# Reshaping a minibinder against Helicobacter flavodoxin

The starting design was an 81-residue minibinder modelled against flavodoxin from Helicobacter.

Target sequence: MSIGIFFGSDNGTTTDVCERLASKLGGADLVDVASASPDDIAKYNNIILASSTWGDGELQSDWESFADSLSGTSFAGKNVALLGLGDSDGYSETFCDALYHLKNAAKGANIVGATSTDGYEFDSSKGVENGKFVGLAIDEINQDDKTEERLDAWAKQLKSSGF

Starting binder: QTISYTFRPLPNTPQYRGFIKRFLDFATKRYEEYLEMDKKGELTEKQKRIFEFIKVEYAAYKEAVEKMSKGVVEMPIFPYE

The binder's first helix lay along an acidic stretch of the target, from Trp54 to Asp68, and its second helix reached target Asp89 and Tyr91. Binder Arg8 paired with target Asp10 and Asp62, while the binder's tail met the target segment from Ser9 to Thr14.

All structures, and all verdicts on whether binding rose, fell or held, were computed rather than measured. Each round made one replacement in the incumbent, the best binder so far.

## Round 1: p.Glu81Arg

Predicted binding was essentially unchanged by p.Glu81Arg, so the starting design stayed. At the binder's C terminus, glutamate had hydrogen-bonded to target Ser9, Thr14, Ser52 and nearby backbone. Arginine instead formed backbone-mediated hydrogen bonds with target Asn11 and Thr53 and lay against Trp54 and Tyr91, which may have offset the losses.

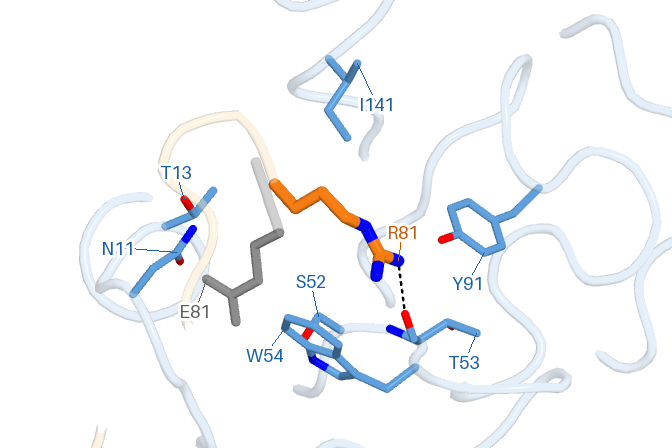
The p.Glu81Arg site, with the old side chain gray, the new one orange, and target residues including Asn11, Thr53 and Trp54 blue. Here and below, any dashes link polar atoms that lie close in one sampled model; the text goes by what most predictions agree on, which may be fewer bonds.

## Round 2: p.Leu10Val

The p.Leu10Val variant was predicted to bind far more tightly and became the incumbent. Leucine in this loop had only grazed target Ser61, and valine made no lasting contact. Elsewhere, binder Arg8 and Met75 gained contacts with target Ser61, and binder Tyr16 with target Asp62, although binder Gln15 lost its hydrogen bonds. The smaller side chain may have let its neighbours settle differently.

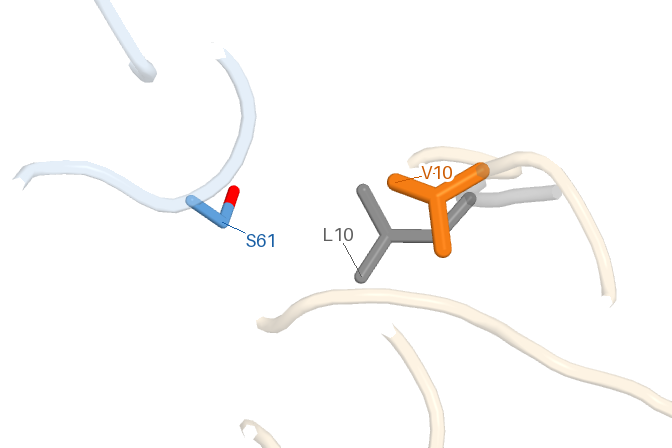
The p.Leu10Val site beside target Ser61.

## Round 3: p.Phe23Leu

With p.Phe23Leu, the modelled interaction stayed about as strong, and the incumbent remained. The first-helix phenylalanine had covered target Trp54, Gly55 and Glu58. Leucine reached only Trp54, which binder Met75 now touched too, suggesting that an aromatic ring was dispensable here.

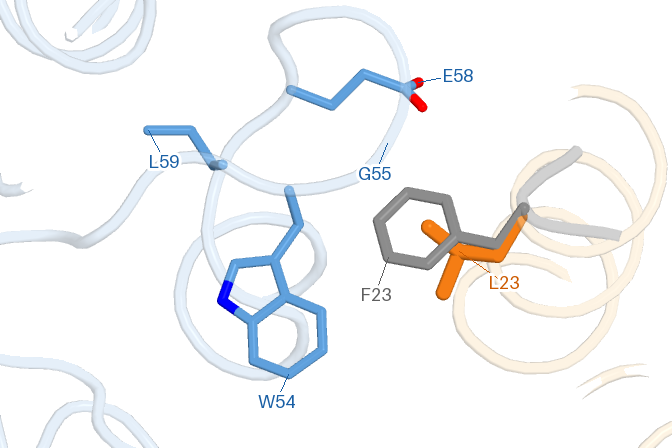
The p.Phe23Leu site with target Trp54, Gly55 and Glu58.

## Round 4: p.Phe26Ile

The replacement p.Phe26Ile was predicted to impair binding and was dropped. Farther along the first helix, phenylalanine had spanned target Gly55, Asp56 and Tyr91, whereas isoleucine met only Gly55. Binder Arg22 also lost its salt bridge to target Glu58, and binder Arg30 its hydrogen bond to target Gly90. The shorter, branched side chain probably could not cover the same surface.

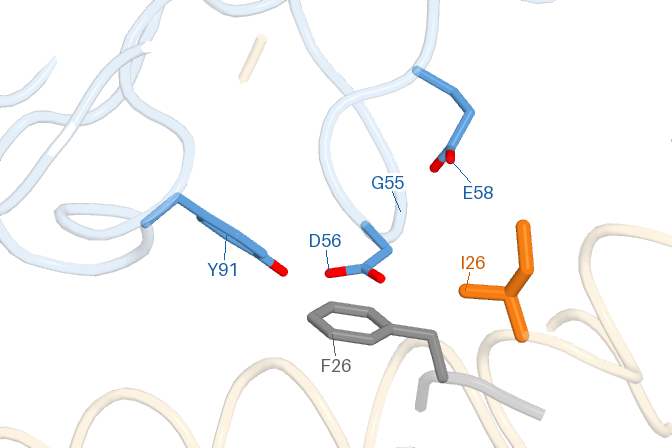
The p.Phe26Ile site with target Gly55, Asp56 and Tyr91.

## Round 5: p.Glu81His

Predicted binding was greatly reduced by p.Glu81His, and glutamate was retained. Despite lying near the like charge of target Asp10, the terminal glutamate had hydrogen-bonded to target Ser9, Thr14 and adjacent backbone. Histidine offered a backbone hydrogen bond to target Asn11 and contact with Trp54 and Ile141, apparently poorer compensation than arginine had provided.

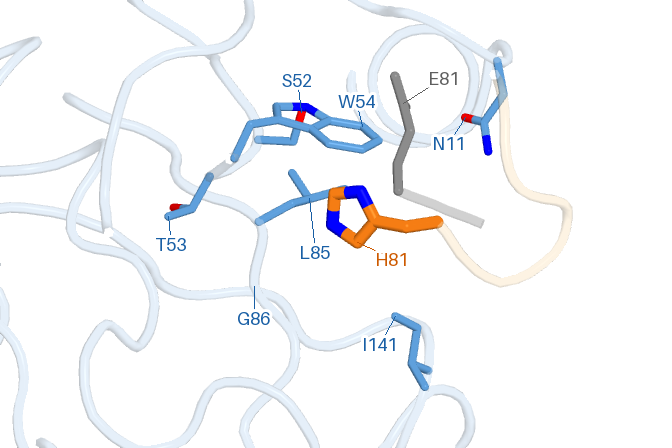
The p.Glu81His site with target Asn11, Trp54 and Ile141.

## Round 6: p.Arg30Ala

The modelled interaction got much weaker with p.Arg30Ala, which was discarded. From the first helix, arginine had hydrogen-bonded to the backbone of target Gly90 and to Tyr91, while also resting against that tyrosine. The variant could not be placed reliably, but alanine's methyl group presumably lacked the reach and polarity for either job.

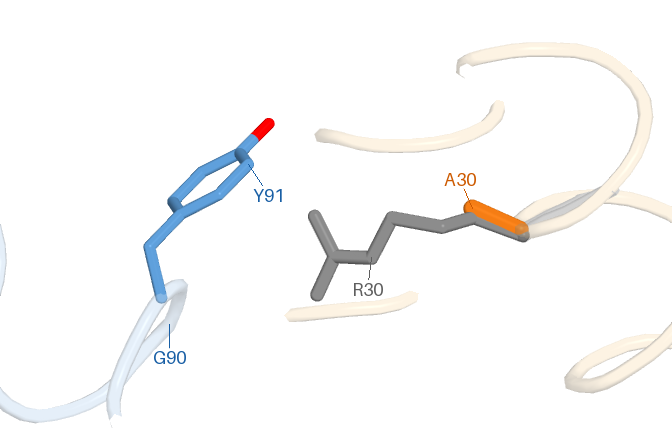
The p.Arg30Ala variant overlaid on the incumbent's pose, with target Gly90 and Tyr91.

## Round 7: p.Gln15Lys

The replacement p.Gln15Lys was predicted to improve binding and joined Val10 in the incumbent. Glutamine in the first helix had rested against target Ser65 and Asp68. Lysine preserved both contacts and added a salt bridge to Asp68. Matching this acidic patch with a positive charge seemingly outweighed the contacts lost elsewhere.

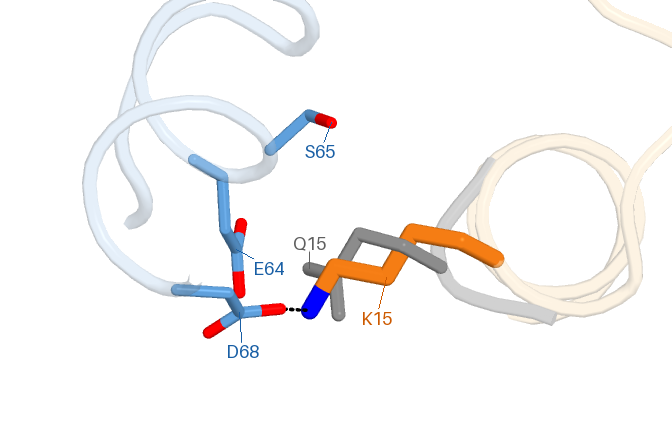
The p.Gln15Lys site with target Glu64, Ser65 and Asp68.

## Round 8: p.Glu57Ile

The p.Glu57Ile variant was predicted to bind far more weakly and was set aside. Glutamate on the second helix had hydrogen-bonded to target Tyr91, which isoleucine's hydrocarbon side chain cannot do. No dependable bound arrangement emerged, so the missing bond was only a plausible cause.

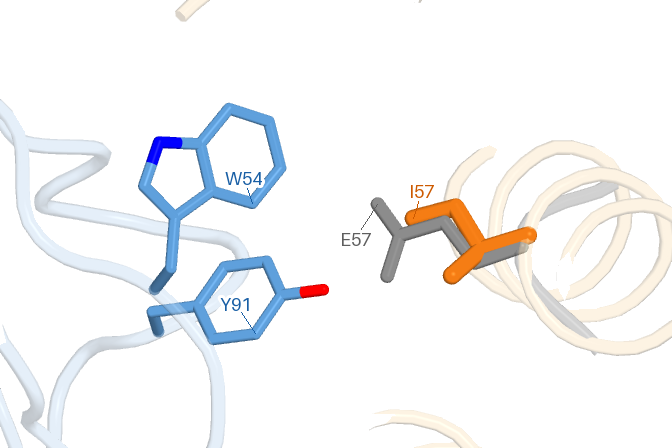
The p.Glu57Ile site with target Trp54 and Tyr91.

## Round 9: p.Arg8Met

After p.Arg8Met, predicted binding was sharply reduced, and the incumbent stood. Arginine on the first strand had formed salt bridges with target Asp10 and Asp62 and a hydrogen bond with Ser61. The variant's placement was uncertain. Methionine is long and flexible but uncharged, so length alone probably did not suit this acidic site.

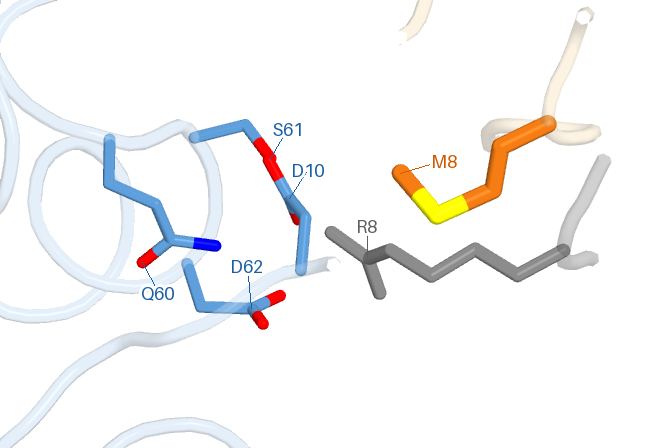
The p.Arg8Met site with target Asp10, Ser61 and Asp62.

## Round 10: p.Arg30Ser

The replacement p.Arg30Ser was predicted to impair binding severely and was rejected. As with alanine, no trustworthy complex was obtained. Serine can form hydrogen bonds, but it was probably too short to reproduce arginine's interactions with target Gly90 and Tyr91.

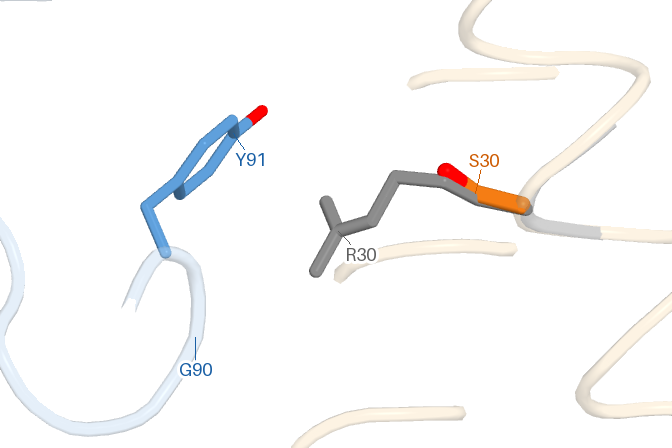
The p.Arg30Ser variant overlaid on the incumbent's pose, with target Gly90 and Tyr91.

## Round 11: p.Glu81His

Tried with binder Lys15 present, p.Glu81His again made the modelled interaction much weaker and was dropped. Glutamate had hydrogen-bonded to target Ser9, Thr14 and much of the intervening backbone. Histidine merely leaned against target Trp54, apparently too little to replace that network.

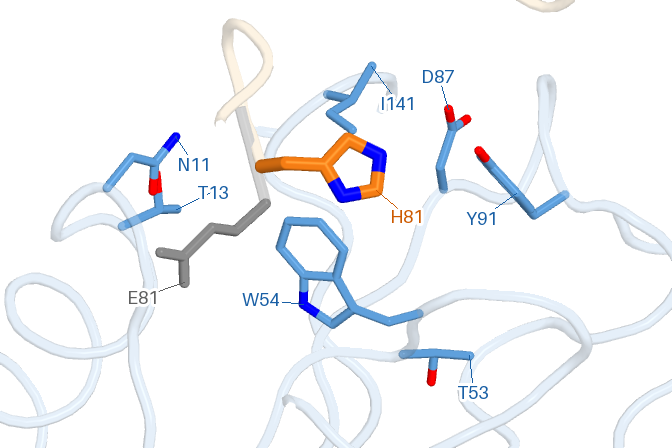
The p.Glu81His site with target Asn11, Thr13 and Trp54.

## Round 12: p.Phe78Trp

With p.Phe78Trp, the design was predicted to bind much more weakly, so phenylalanine stayed. In the binder's tail, both residues made a backbone hydrogen bond to target Asn11 and touched Trp54. Binder Ile50 lost contact with target Gly90, but the contacts did not readily explain so large a decline.

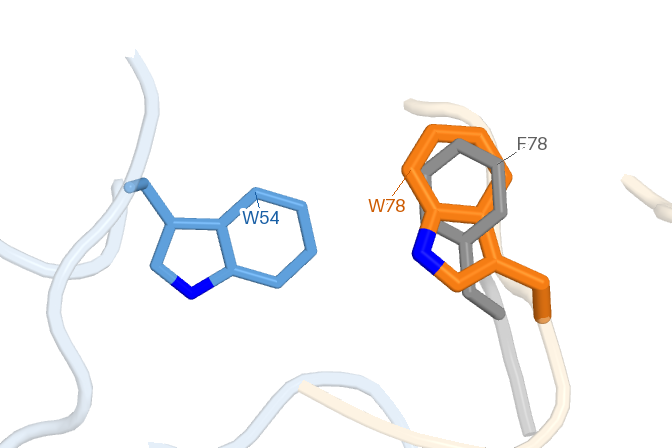
The p.Phe78Trp site beside target Trp54.

## Round 13: p.Ala59Glu

The replacement p.Ala59Glu left predicted binding about the same and was not adopted. Neither residue at this second-helix position engaged the target consistently, so the added charge probably lay too far away to matter.

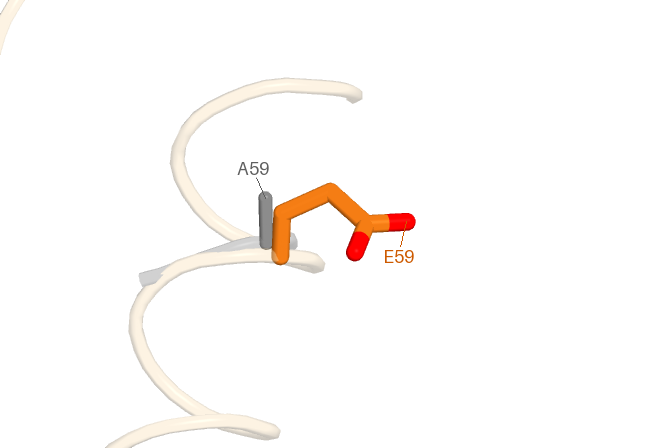
The p.Ala59Glu site, with no target residue near enough to draw.

## Round 14: p.Phe19Arg

The modelled interaction got stronger with p.Phe19Arg, which was carried forward alongside Val10 and Lys15. The first-helix phenylalanine had lain against target Ser61 and Glu64. Arginine still touched Ser61, formed salt bridges with target Glu58 and Glu64, and hydrogen-bonded to the Leu59 backbone. A charged hydrogen-bond donor likely suited this polar surface better, even though binder Arg8 lost its salt bridge to target Asp10.

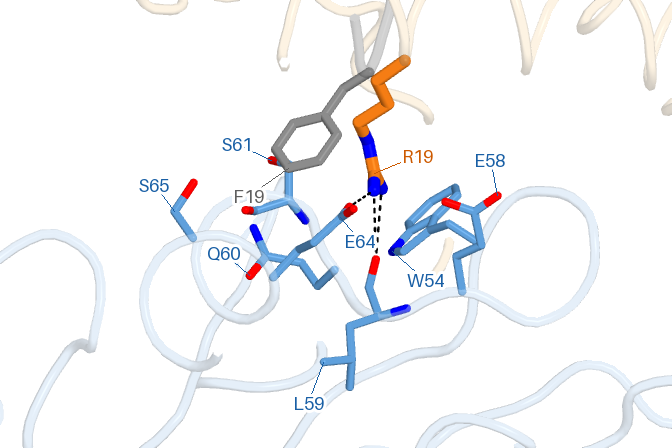
The p.Phe19Arg site with target Glu58, Leu59, Ser61 and Glu64.

## Round 15: p.Glu81His

On the incumbent carrying Arg19, p.Glu81His was once more predicted to impair binding greatly and was discarded. Glutamate had hydrogen-bonded to target Ser9, Thr14 and Ser52 and along the backbone from Asp10 to Thr14. This time the histidine variant had no reliable placement, leaving its contacts unknown.

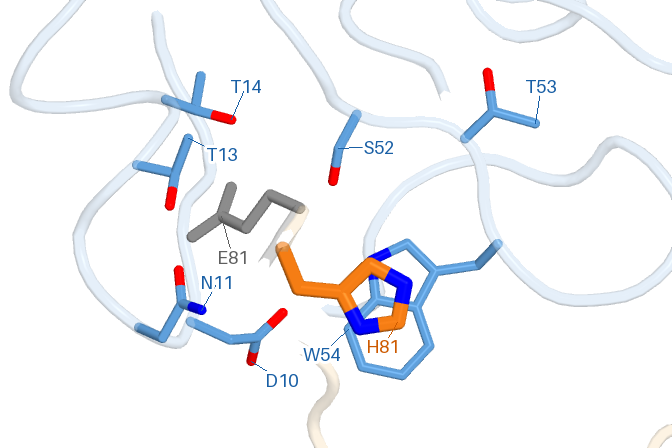
The p.Glu81His site with target Asp10, Asn11, Thr14 and Ser52.

## Round 16: p.Lys15Arg

Predicted binding held roughly steady after p.Lys15Arg, and lysine was kept. Both side chains formed a salt bridge with target Asp68, although arginine lay against target Ser65 and Asp68 rather than Glu64. The shared positive charge seemed to matter more than the shape of the group carrying it.

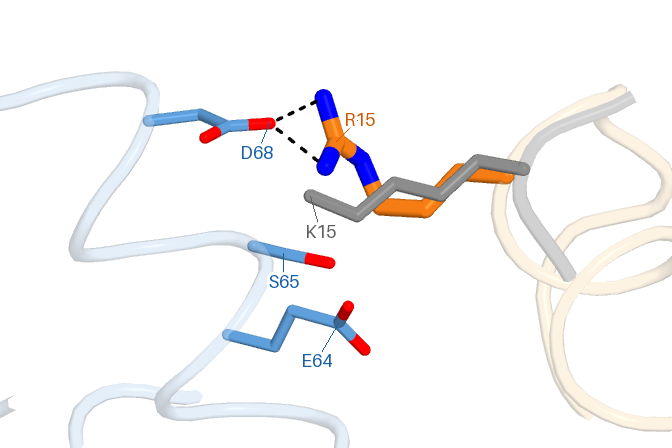
The p.Lys15Arg site with target Glu64, Ser65 and Asp68.

## Round 17: p.Lys46Leu

The p.Lys46Leu variant was predicted to bind about as tightly as the incumbent and did not displace it. On the second helix, leucine preserved lysine's contact with target Asp89 but gave up the salt bridge. That pairing may have contributed little, as often happens when water competes for surface charges.

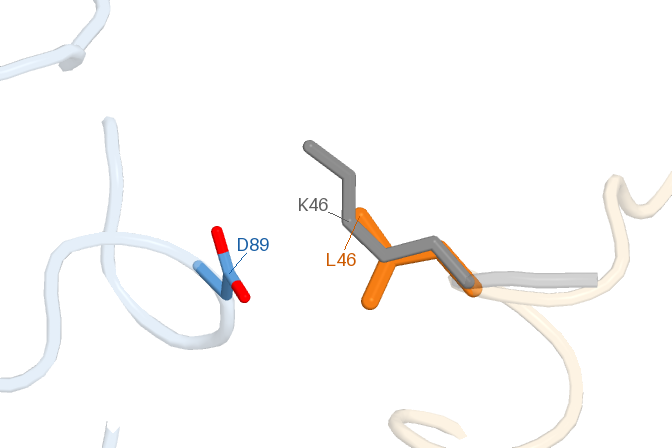
The p.Lys46Leu site beside target Asp89.

## Round 18: p.Phe26Arg

Predicted binding was heavily reduced by p.Phe26Arg, and phenylalanine remained. Its ring had rested on target Gly55, Asp56 and Tyr91, while the arginine variant could not be positioned with confidence. Together with the isoleucine result, this suggested a need for a broad, flat side chain, despite the nearby acid.

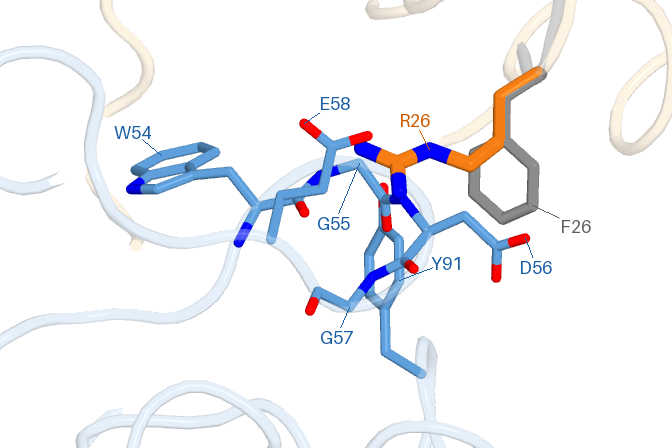
The p.Phe26Arg variant overlaid on the incumbent's pose, with target Gly55, Asp56 and Tyr91.

## The design with p.Leu10Val, p.Gln15Lys and p.Phe19Arg

The best design overall carried these three replacements. It was predicted to bind far more tightly than the start, and its interface was modelled with confidence.

Final binder: QTISYTFRPVPNTPKYRGRIKRFLDFATKRYEEYLEMDKKGELTEKQKRIFEFIKVEYAAYKEAVEKMSKGVVEMPIFPYE

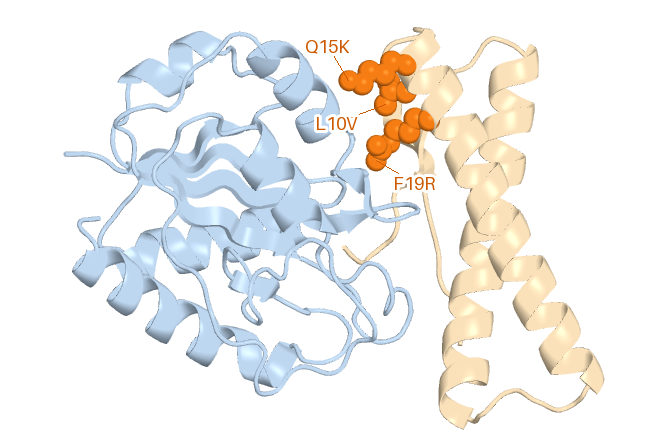
The whole final complex, with the target pale blue, the binder pale orange, and the side chains changed by p.Leu10Val, p.Gln15Lys and p.Phe19Arg as orange spheres.

## What this target wants from a binder

The predictions favored positive charge facing the target's acidic stretch. Binder Arg8 met target Asp62, lysine or arginine at binder position 15 met target Asp68, and binder Arg19 met target Glu58 and Glu64, as did the untested binder Arg22. Around target Tyr91, they favored an aromatic ring at binder position 26, a long hydrogen-bonding arginine at 30 and glutamate at 57.

In the binder's tail, the models supported keeping Phe78 and Glu81, although arginine at 81 did about as well in the starting design. Valine was strongly preferred to leucine at binder position 10, probably indirectly. Binder positions 23 and 46 tolerated leucine, and 59 tolerated glutamate.

The predictions argued against methionine at binder position 8, isoleucine or arginine at 26, short side chains at 30, isoleucine at 57, tryptophan at 78 and histidine at 81. Added positive charge was favored only at positions 15 and 19, where it formed salt bridges with the target's carboxylates.